Engineer: A lysine ringed by the binder's acidic and aromatic side chains stands out at this site, on a Tsi6 domain-containing protein from Chryseobacterium.

The target is: MPILKPQIIQSNIRDLEASRNNQYNRYLLNKISVIIEGLVKSKDKNYGERFKEIQLILAGLREPYDISTGNLINAETKSIILDLYEEVIEILKSY

The starting minibinder is: MSKLEEAKEKTRLQVEDYSPKDKREFLAHMIKMAIEAPEPAIAEGMTLDDVNEFIAFARSLMN

Here is the predicted structure of the unmutated complex.
């Protein structure tokens, strides 16, 4: 059974904190999407359902990129992603 | 340790206790991101050769 390992928790916190300052919104979405898949697959008893909800929110952001620049289409979409960054960071720090 | 080796070690640790299905799905997702958008890994200090080696590593781990 998968478990959420401390080394993975700390690596994910580091990655999210570093990535949220990045200028490229495509990078922001890709980074959290891989991290959230790993969190969902850990089947965490405390936050597993919230991780699944976050995964669904991220999936609903179809075509969030301006192809020519790699930026998200609008500030609202970027704000949603960054709010999720802060939530996932806060959850991971609670462990 | 190099960024490539760090990425490999994190990936091994992440998937070591996954079911075969979950392991394949997670690694496929990482491969897709690395192919579609290598720029973030390059910005973090990996060369394009490192990214290609990581993709090969991830594919070998799926099998």
């Amino acid at each position: 059974m998968p478990i959420l390992k401390p080394q993975i928790i700390q690596s994910n916190i580091r990655d999210l904190e570093a990535s949220r300052n990045n200028q490229y919104n495509r990078y922001l979405l890709n980074k959290i999407s891989v991290i959230i898949e790993g969190l969902v697959k850990s089947k965490d008893k405390n936050y597993g359902e919230r991780f699944k909800e976050i995964q669904l929110i991220l999936a609903g952001l179809r075509e969030p990129y301006d192809i020519s620049t790699g930026n998200l289409i609008n500030a609202e979409t970027k704000s949603i992603i960054l709010d999720l960054y802060e939530e996932v960071i806060e959850i991971l720090k609670s462990y | 340790m190099s960024k490539l080796e760090e990425a490999k070690e994190k990936t091994r640790l992440q998937v070591e206790d996954y079911s075969p299905k979950d392991k394949r799905e997670f690694l496929a997702h990482m491969i897709k991101m690395a192919i579609e958008a290598p720029e973030p890994a390059i910005a973090e200090g990996m060369t394009l050769d490192d990214v290609n080696e990581f993709i090969a590593f991830a594919r070998s781990l799926m099998n």

Analyst: That is target K41. The binder's second helix runs from there past target E37, V34 and N30, while its first helix meets target K5, I8 and D15. All structures and effects here come from calculation, with no experiment behind them. Each design alters the template, meaning the best so far.

Engineer: What do the binder swaps H29W and M33L do?

Analyst: Computed binding goes down sharply. Binder H29 had hydrogen-bonded to target E37, and M33 lay against target N30. The variant has no reliable placement, so the cause is unclear.

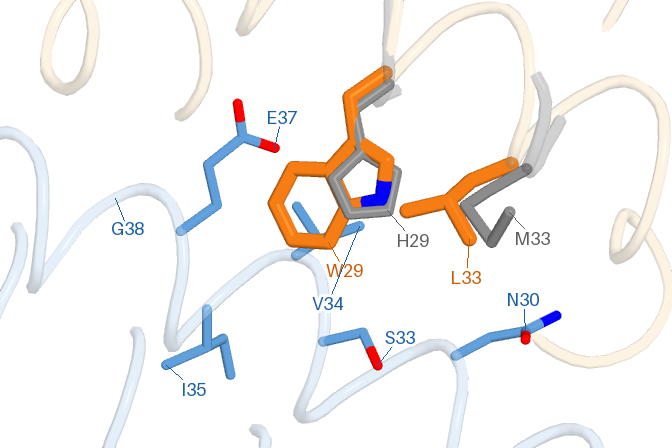
H29W and M33L overlaid on the earlier pose near target N30, V34 and E37, with old side chains gray, new ones orange and target residues blue. Each close-up shows one of several predicted models, with close polar atoms joined by dashes; the discussion ignores those that don't recur across predictions.

Engineer: And H29F with E39Q?

Analyst: This is expected to be a much stronger binder and becomes the template. F29 gives up the hydrogen bond but still covers target S33, V34 and E37, while binder M30 and M33 gain contacts. A nonpolar ring plausibly suits the surface around the valine. Position 39 has no lasting contact either way, though neither swap is tested alone.

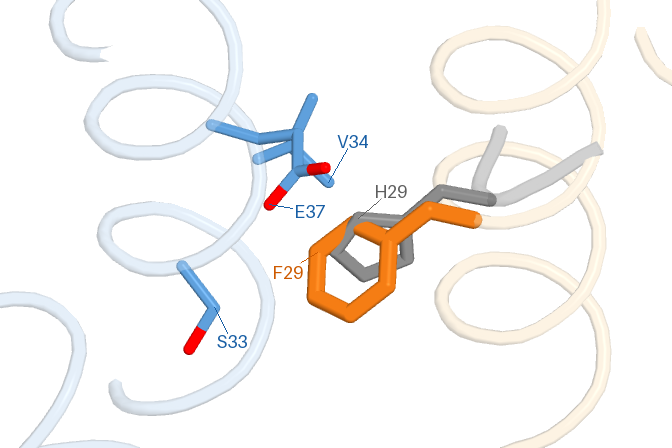
H29F beside target S33, V34 and E37.

Engineer: How about E16R and D17V?

Analyst: The pair comes out far behind in the prediction. Binder D17 loses its salt bridge to target K5, R16 finds no steady partner, and L13 lets go of that lysine too. The lysine probably prefers acidic neighbors.

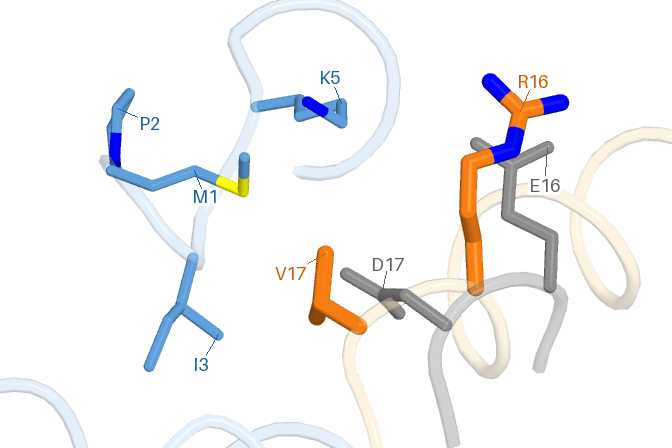
E16R and D17V near target P2, I3 and K5.

Engineer: What about F26Y, A37M, A41G and F54L?

Analyst: They are predicted to strengthen binding, and all enter the template. Binder Y26 keeps the old ring's place on target V34, E37, G38 and K41. M37 rests on target Y27, which alanine only grazed, while G41 and L54 make no steady contact. The longer reach at 37 may help, but the credit cannot be divided.

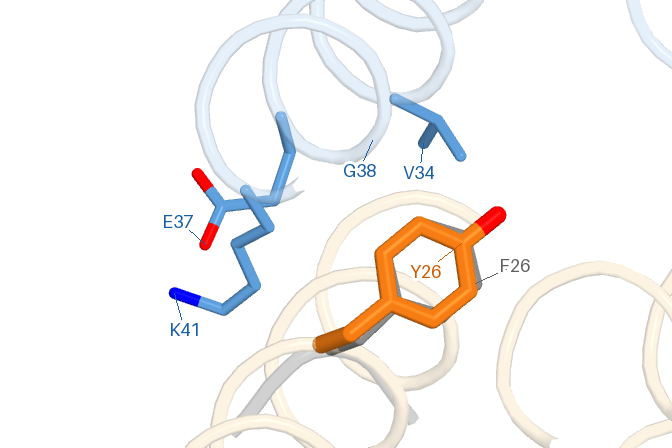
F26Y against target V34, E37, G38 and K41.

Engineer: Then K10L, Y18F, E25T and A43M?

Analyst: By the model, this design is much less likely to bind. It has no dependable pose. Leucine cannot replace binder K10's hydrogen bonds to target S11 and N12 or its salt bridge to D15, and T25 lacks the charge that paired with target K41. Either loss could matter.

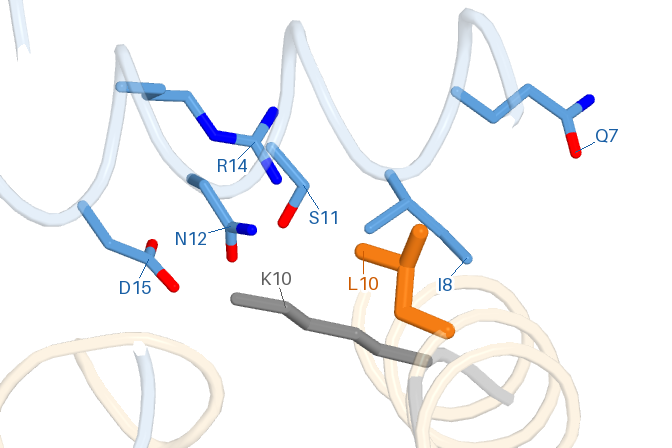
K10L near target S11, N12 and D15.

Engineer: Suppose K10L comes with Q14T, F29W and P38F?

Analyst: Computed binding falls a long way. L10 trades polar bonds for contact with target Q7 and I8, T14 loses target I8, and F38 loses target Y65. W29 shifts toward target G38, suggesting that the larger ring fits poorly where phenylalanine sat.

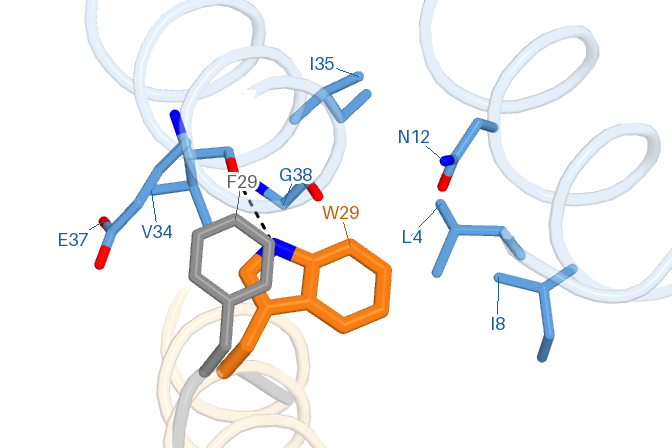
F29W near target V34, E37 and G38, with the old binder overlaid on the new pose.

Engineer: What happens with Y18M, Y26F, F29K and E36A?

Analyst: A much weaker binder is expected. Positions 18 and 26 keep their partners, but K29 loses target S33 and R62, and A36 drops a salt bridge to target R26. Binder D22 gains salt bridges, apparently without compensating.

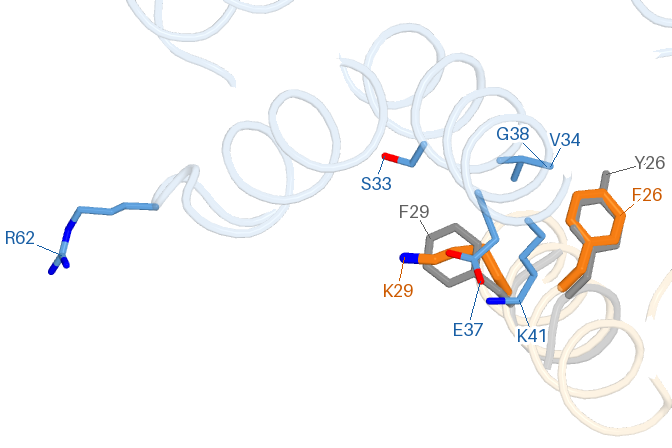
Y26F and F29K beside target V34, E37, K41 and R62.

Engineer: And K10Y, E16D, F29L and E36Q?

Analyst: They are predicted to weaken binding greatly. D16 still pairs with target K5, and Y10 hydrogen-bonds to target N12, but the salt bridges to target D15 and R26 disappear. L29 reaches only target E37, covering less than the ring did.

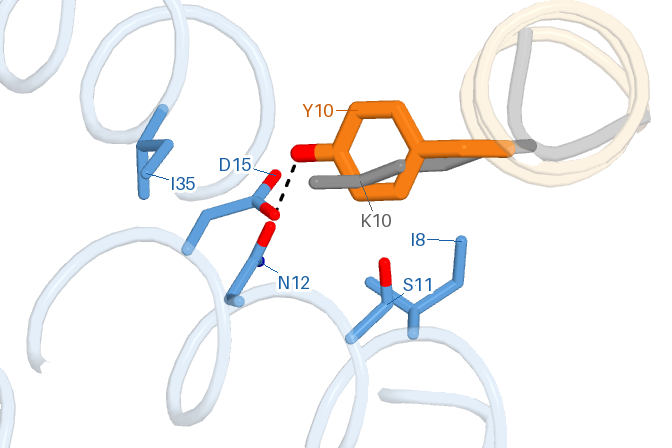
K10Y near target S11, N12 and D15.

Engineer: How do F29Q and M33L fare?

Analyst: They come out behind in the prediction. L33 keeps target N30 and V34 and adds S33, but Q29 retains only target E37. Both positions lose target R62, so thinner packing is a plausible cause.

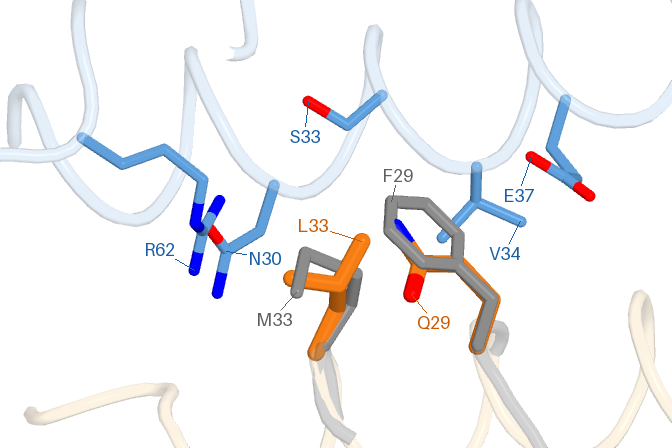
F29Q and M33L among target N30, V34, E37 and R62.

Engineer: What of D17N with M33K?

Analyst: Computed binding goes down. Neutral N17 cannot form the loop's salt bridge with target K5. K33 holds target N30 and V34 but loses R62, perhaps because the positive charges repel.

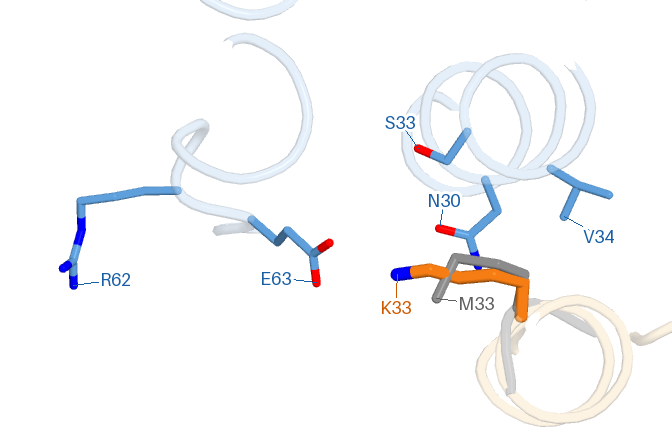
M33K near target N30, V34 and R62.

Engineer: Take L13Y, D17E, E25Q and Y26L.

Analyst: That design is far less likely to bind, by the model. Its placement is uncertain, so only the old contacts offer clues. Binder L13 and D17 held target K5, while E25 and Y26 held target K41, so both lysine sites are altered at once.

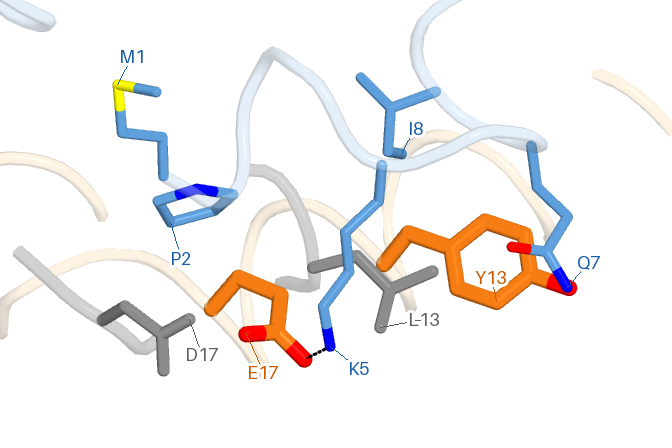
L13Y and D17E near target K5, Q7 and I8.

Engineer: And D17T, M37I, A43E and E44Q?

Analyst: The prediction is about level, and the template stays. T17 loses the salt bridge to target K5, and Q44 leaves target Y27. Meanwhile E43, on the third helix, bonds to target Y27 and K31, and I37 spreads across target R26, Y27 and N30. Gains and losses may cancel.

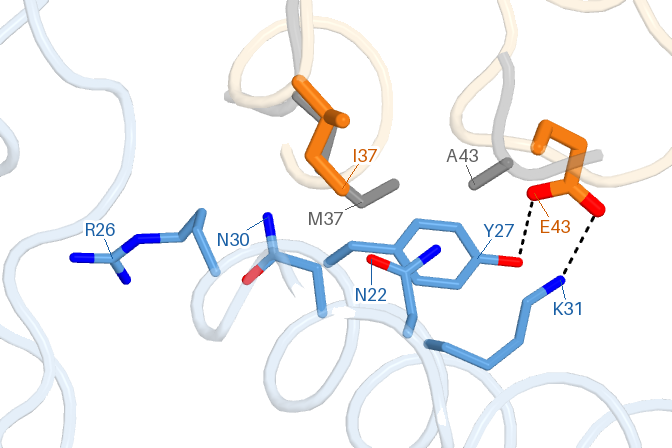
M37I and A43E beside target R26, Y27, N30 and K31.

Engineer: What follows from E16P, D22Y, M37A and A43I?

Analyst: Computed binding drops steeply. No trustworthy pose emerges. The replaced residues touched target K5, K41 and Y27, and proline could also distort the end of the binder's first helix.

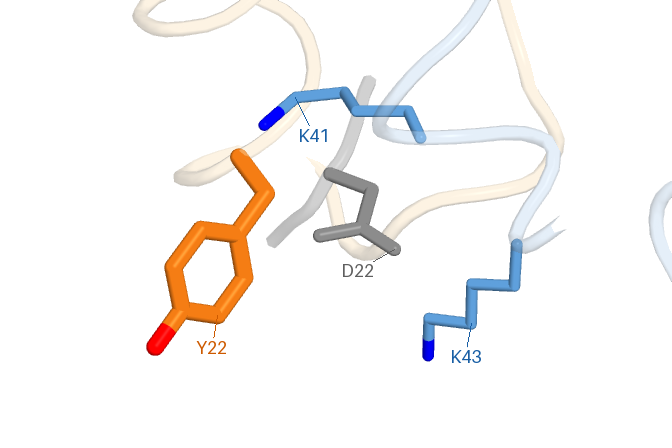
D22Y overlaid on the earlier pose near target K41 and K43.

Engineer: How about A34L and I42L?

Analyst: Predicted binding is essentially unchanged, so neither is kept. These positions, on the second and third helices, have no steady target contact before or after, which may explain their tolerance.

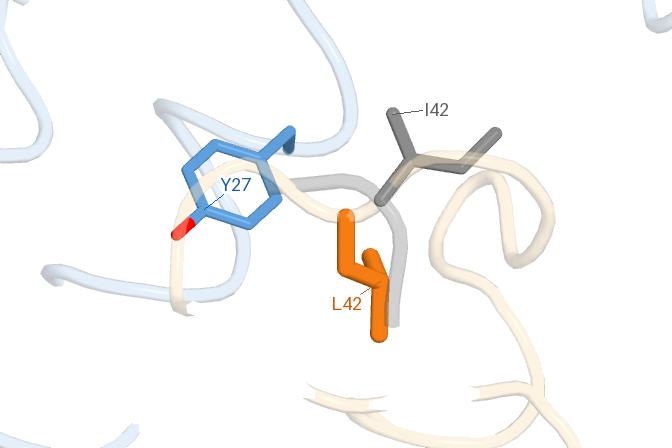
I42L with target Y27.

Engineer: Then D17M, Y18K, E25Q and E44Q?

Analyst: This is expected to be a far weaker binder. It cannot be placed with confidence. The swaps remove acids that met target K5, K41 and Y27, and put a lysine where tyrosine lay against target K41, possibly spoiling the charge match.

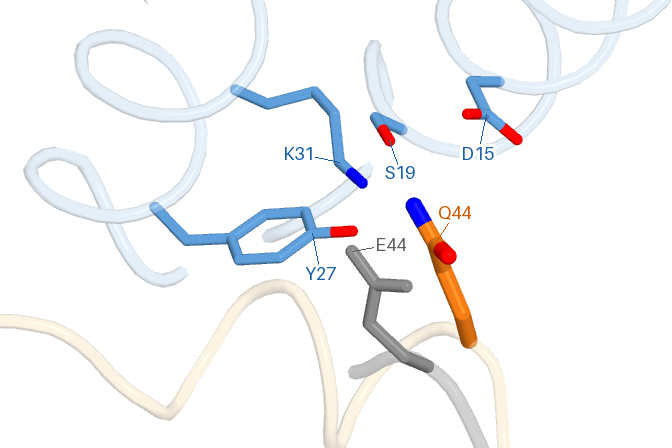
E44Q overlaid on the earlier pose near target Y27 and K31.

Engineer: What about Q14D, E25Q, Y26L and M37Q?

Analyst: The set lands far behind in the prediction. In the template, Q14 touches target I8, E25 and Y26 engage target K41, and M37 meets target Y27. Without a credible new pose, no single swap can be blamed.

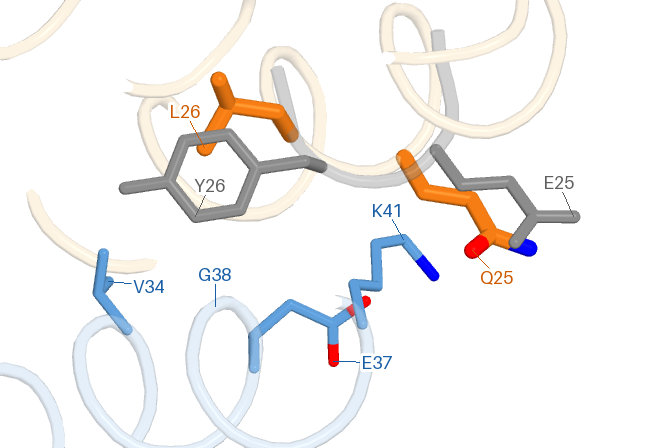
E25Q and Y26L overlaid on the earlier pose near target V34, E37 and K41.

Engineer: And K10P, E25N, F29H and M33I?

Analyst: The model makes binding much less likely. The new contacts are unresolved, but P10 and N25 cannot keep the salt bridges to target D15 and K41. Proline may also disrupt the first helix, and the other swaps alter residues covering target V34.

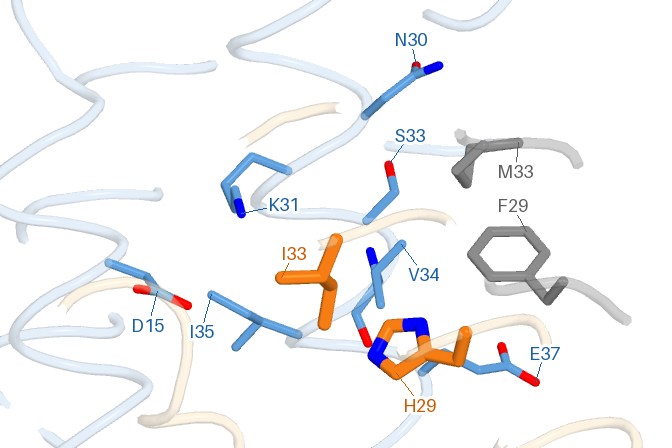
F29H and M33I overlaid on the earlier pose near target N30, S33, V34 and E37.

Engineer: What do L13E, D22E, E36L and E44Y give?

Analyst: They are predicted to weaken binding severely. No convincing arrangement is found. L13E puts a charge where leucine met the nonpolar target I8, and E36L removes the acid paired with target R26. Both are possible costs.

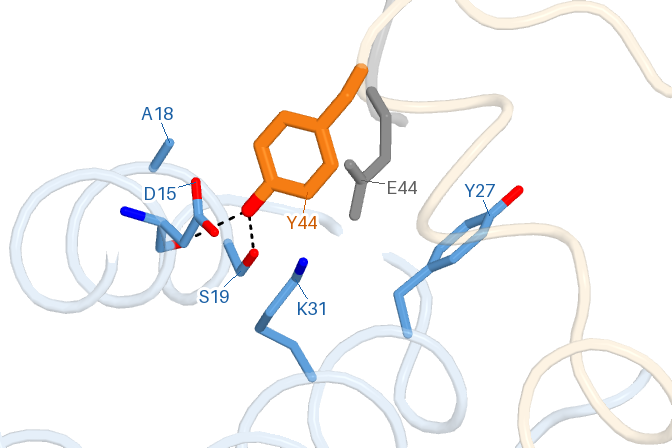
E44Y near target S19, Y27 and K31.

Engineer: How does K10R with F29W do?

Analyst: Computed binding goes down by a lot. R10 keeps its bonds to target S11 and D15, but loses N12 and approaches the positive target K31. W29 hydrogen-bonds to the backbone of target S33 yet loses V34 and R62. Preserving charge and aromatic character appears insufficient when the shapes change.

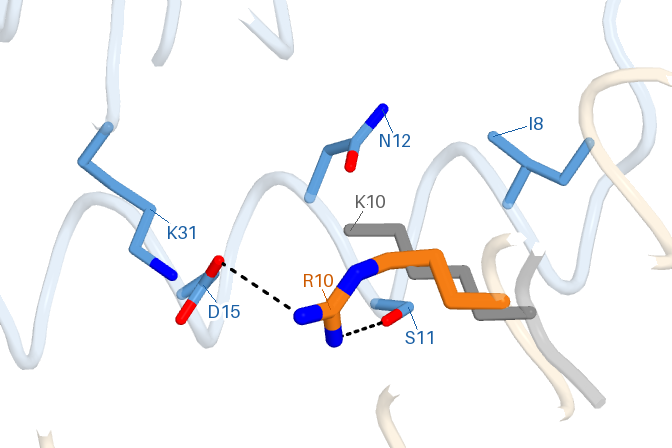
K10R near target S11, N12, D15 and K31.

Engineer: Which design is best overall?

Analyst: The one carrying H29F and E39Q plus F26Y, A37M, A41G and F54L. It is expected to be a much stronger binder than the start, and its interface is modelled with confidence.

Its sequence is: MSKLEEAKEKTRLQVEDYSPKDKREYLAFMIKMAIEMPQPGIAEGMTLDDVNELIAFARSLMN

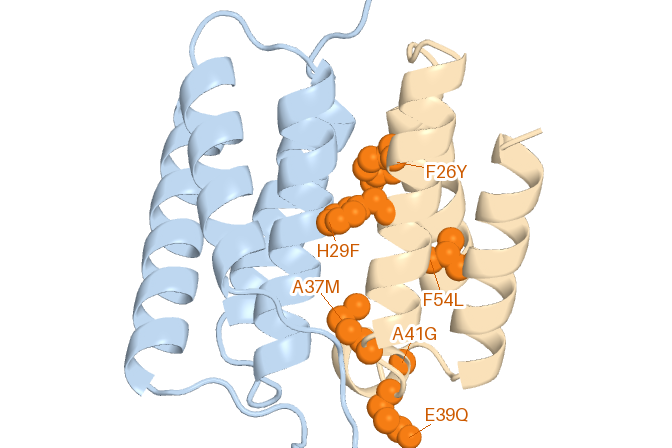
The final complex, with the target pale blue, the binder pale orange and side chains that differ from the start as orange spheres.

Engineer: So what does this target want from a binder?

Analyst: The predictions favor an aromatic and nonpolar face on the second helix, with Y26, F29, M30 and M33 gathered around target V34. Phenylalanine looks the best fit at 29, while either phenylalanine or tyrosine makes the same contacts at 26. Nearby, binder L13 covers target I8, and a sizeable nonpolar residue at 37 covers target Y27.

Around that face, they favor matched charges: binder K10 for target D15, acids at 16 and 17 for target K5, E25 for target K41, and E36 for target R26. The acid at 17 may be dispensable when contacts are gained elsewhere.

They argue against replacing K10 or E25, putting tryptophan or a nonaromatic residue at 29, using leucine at 26, and adding proline to the first helix. Because the swaps always come in groups, each of these preferences remains an inference.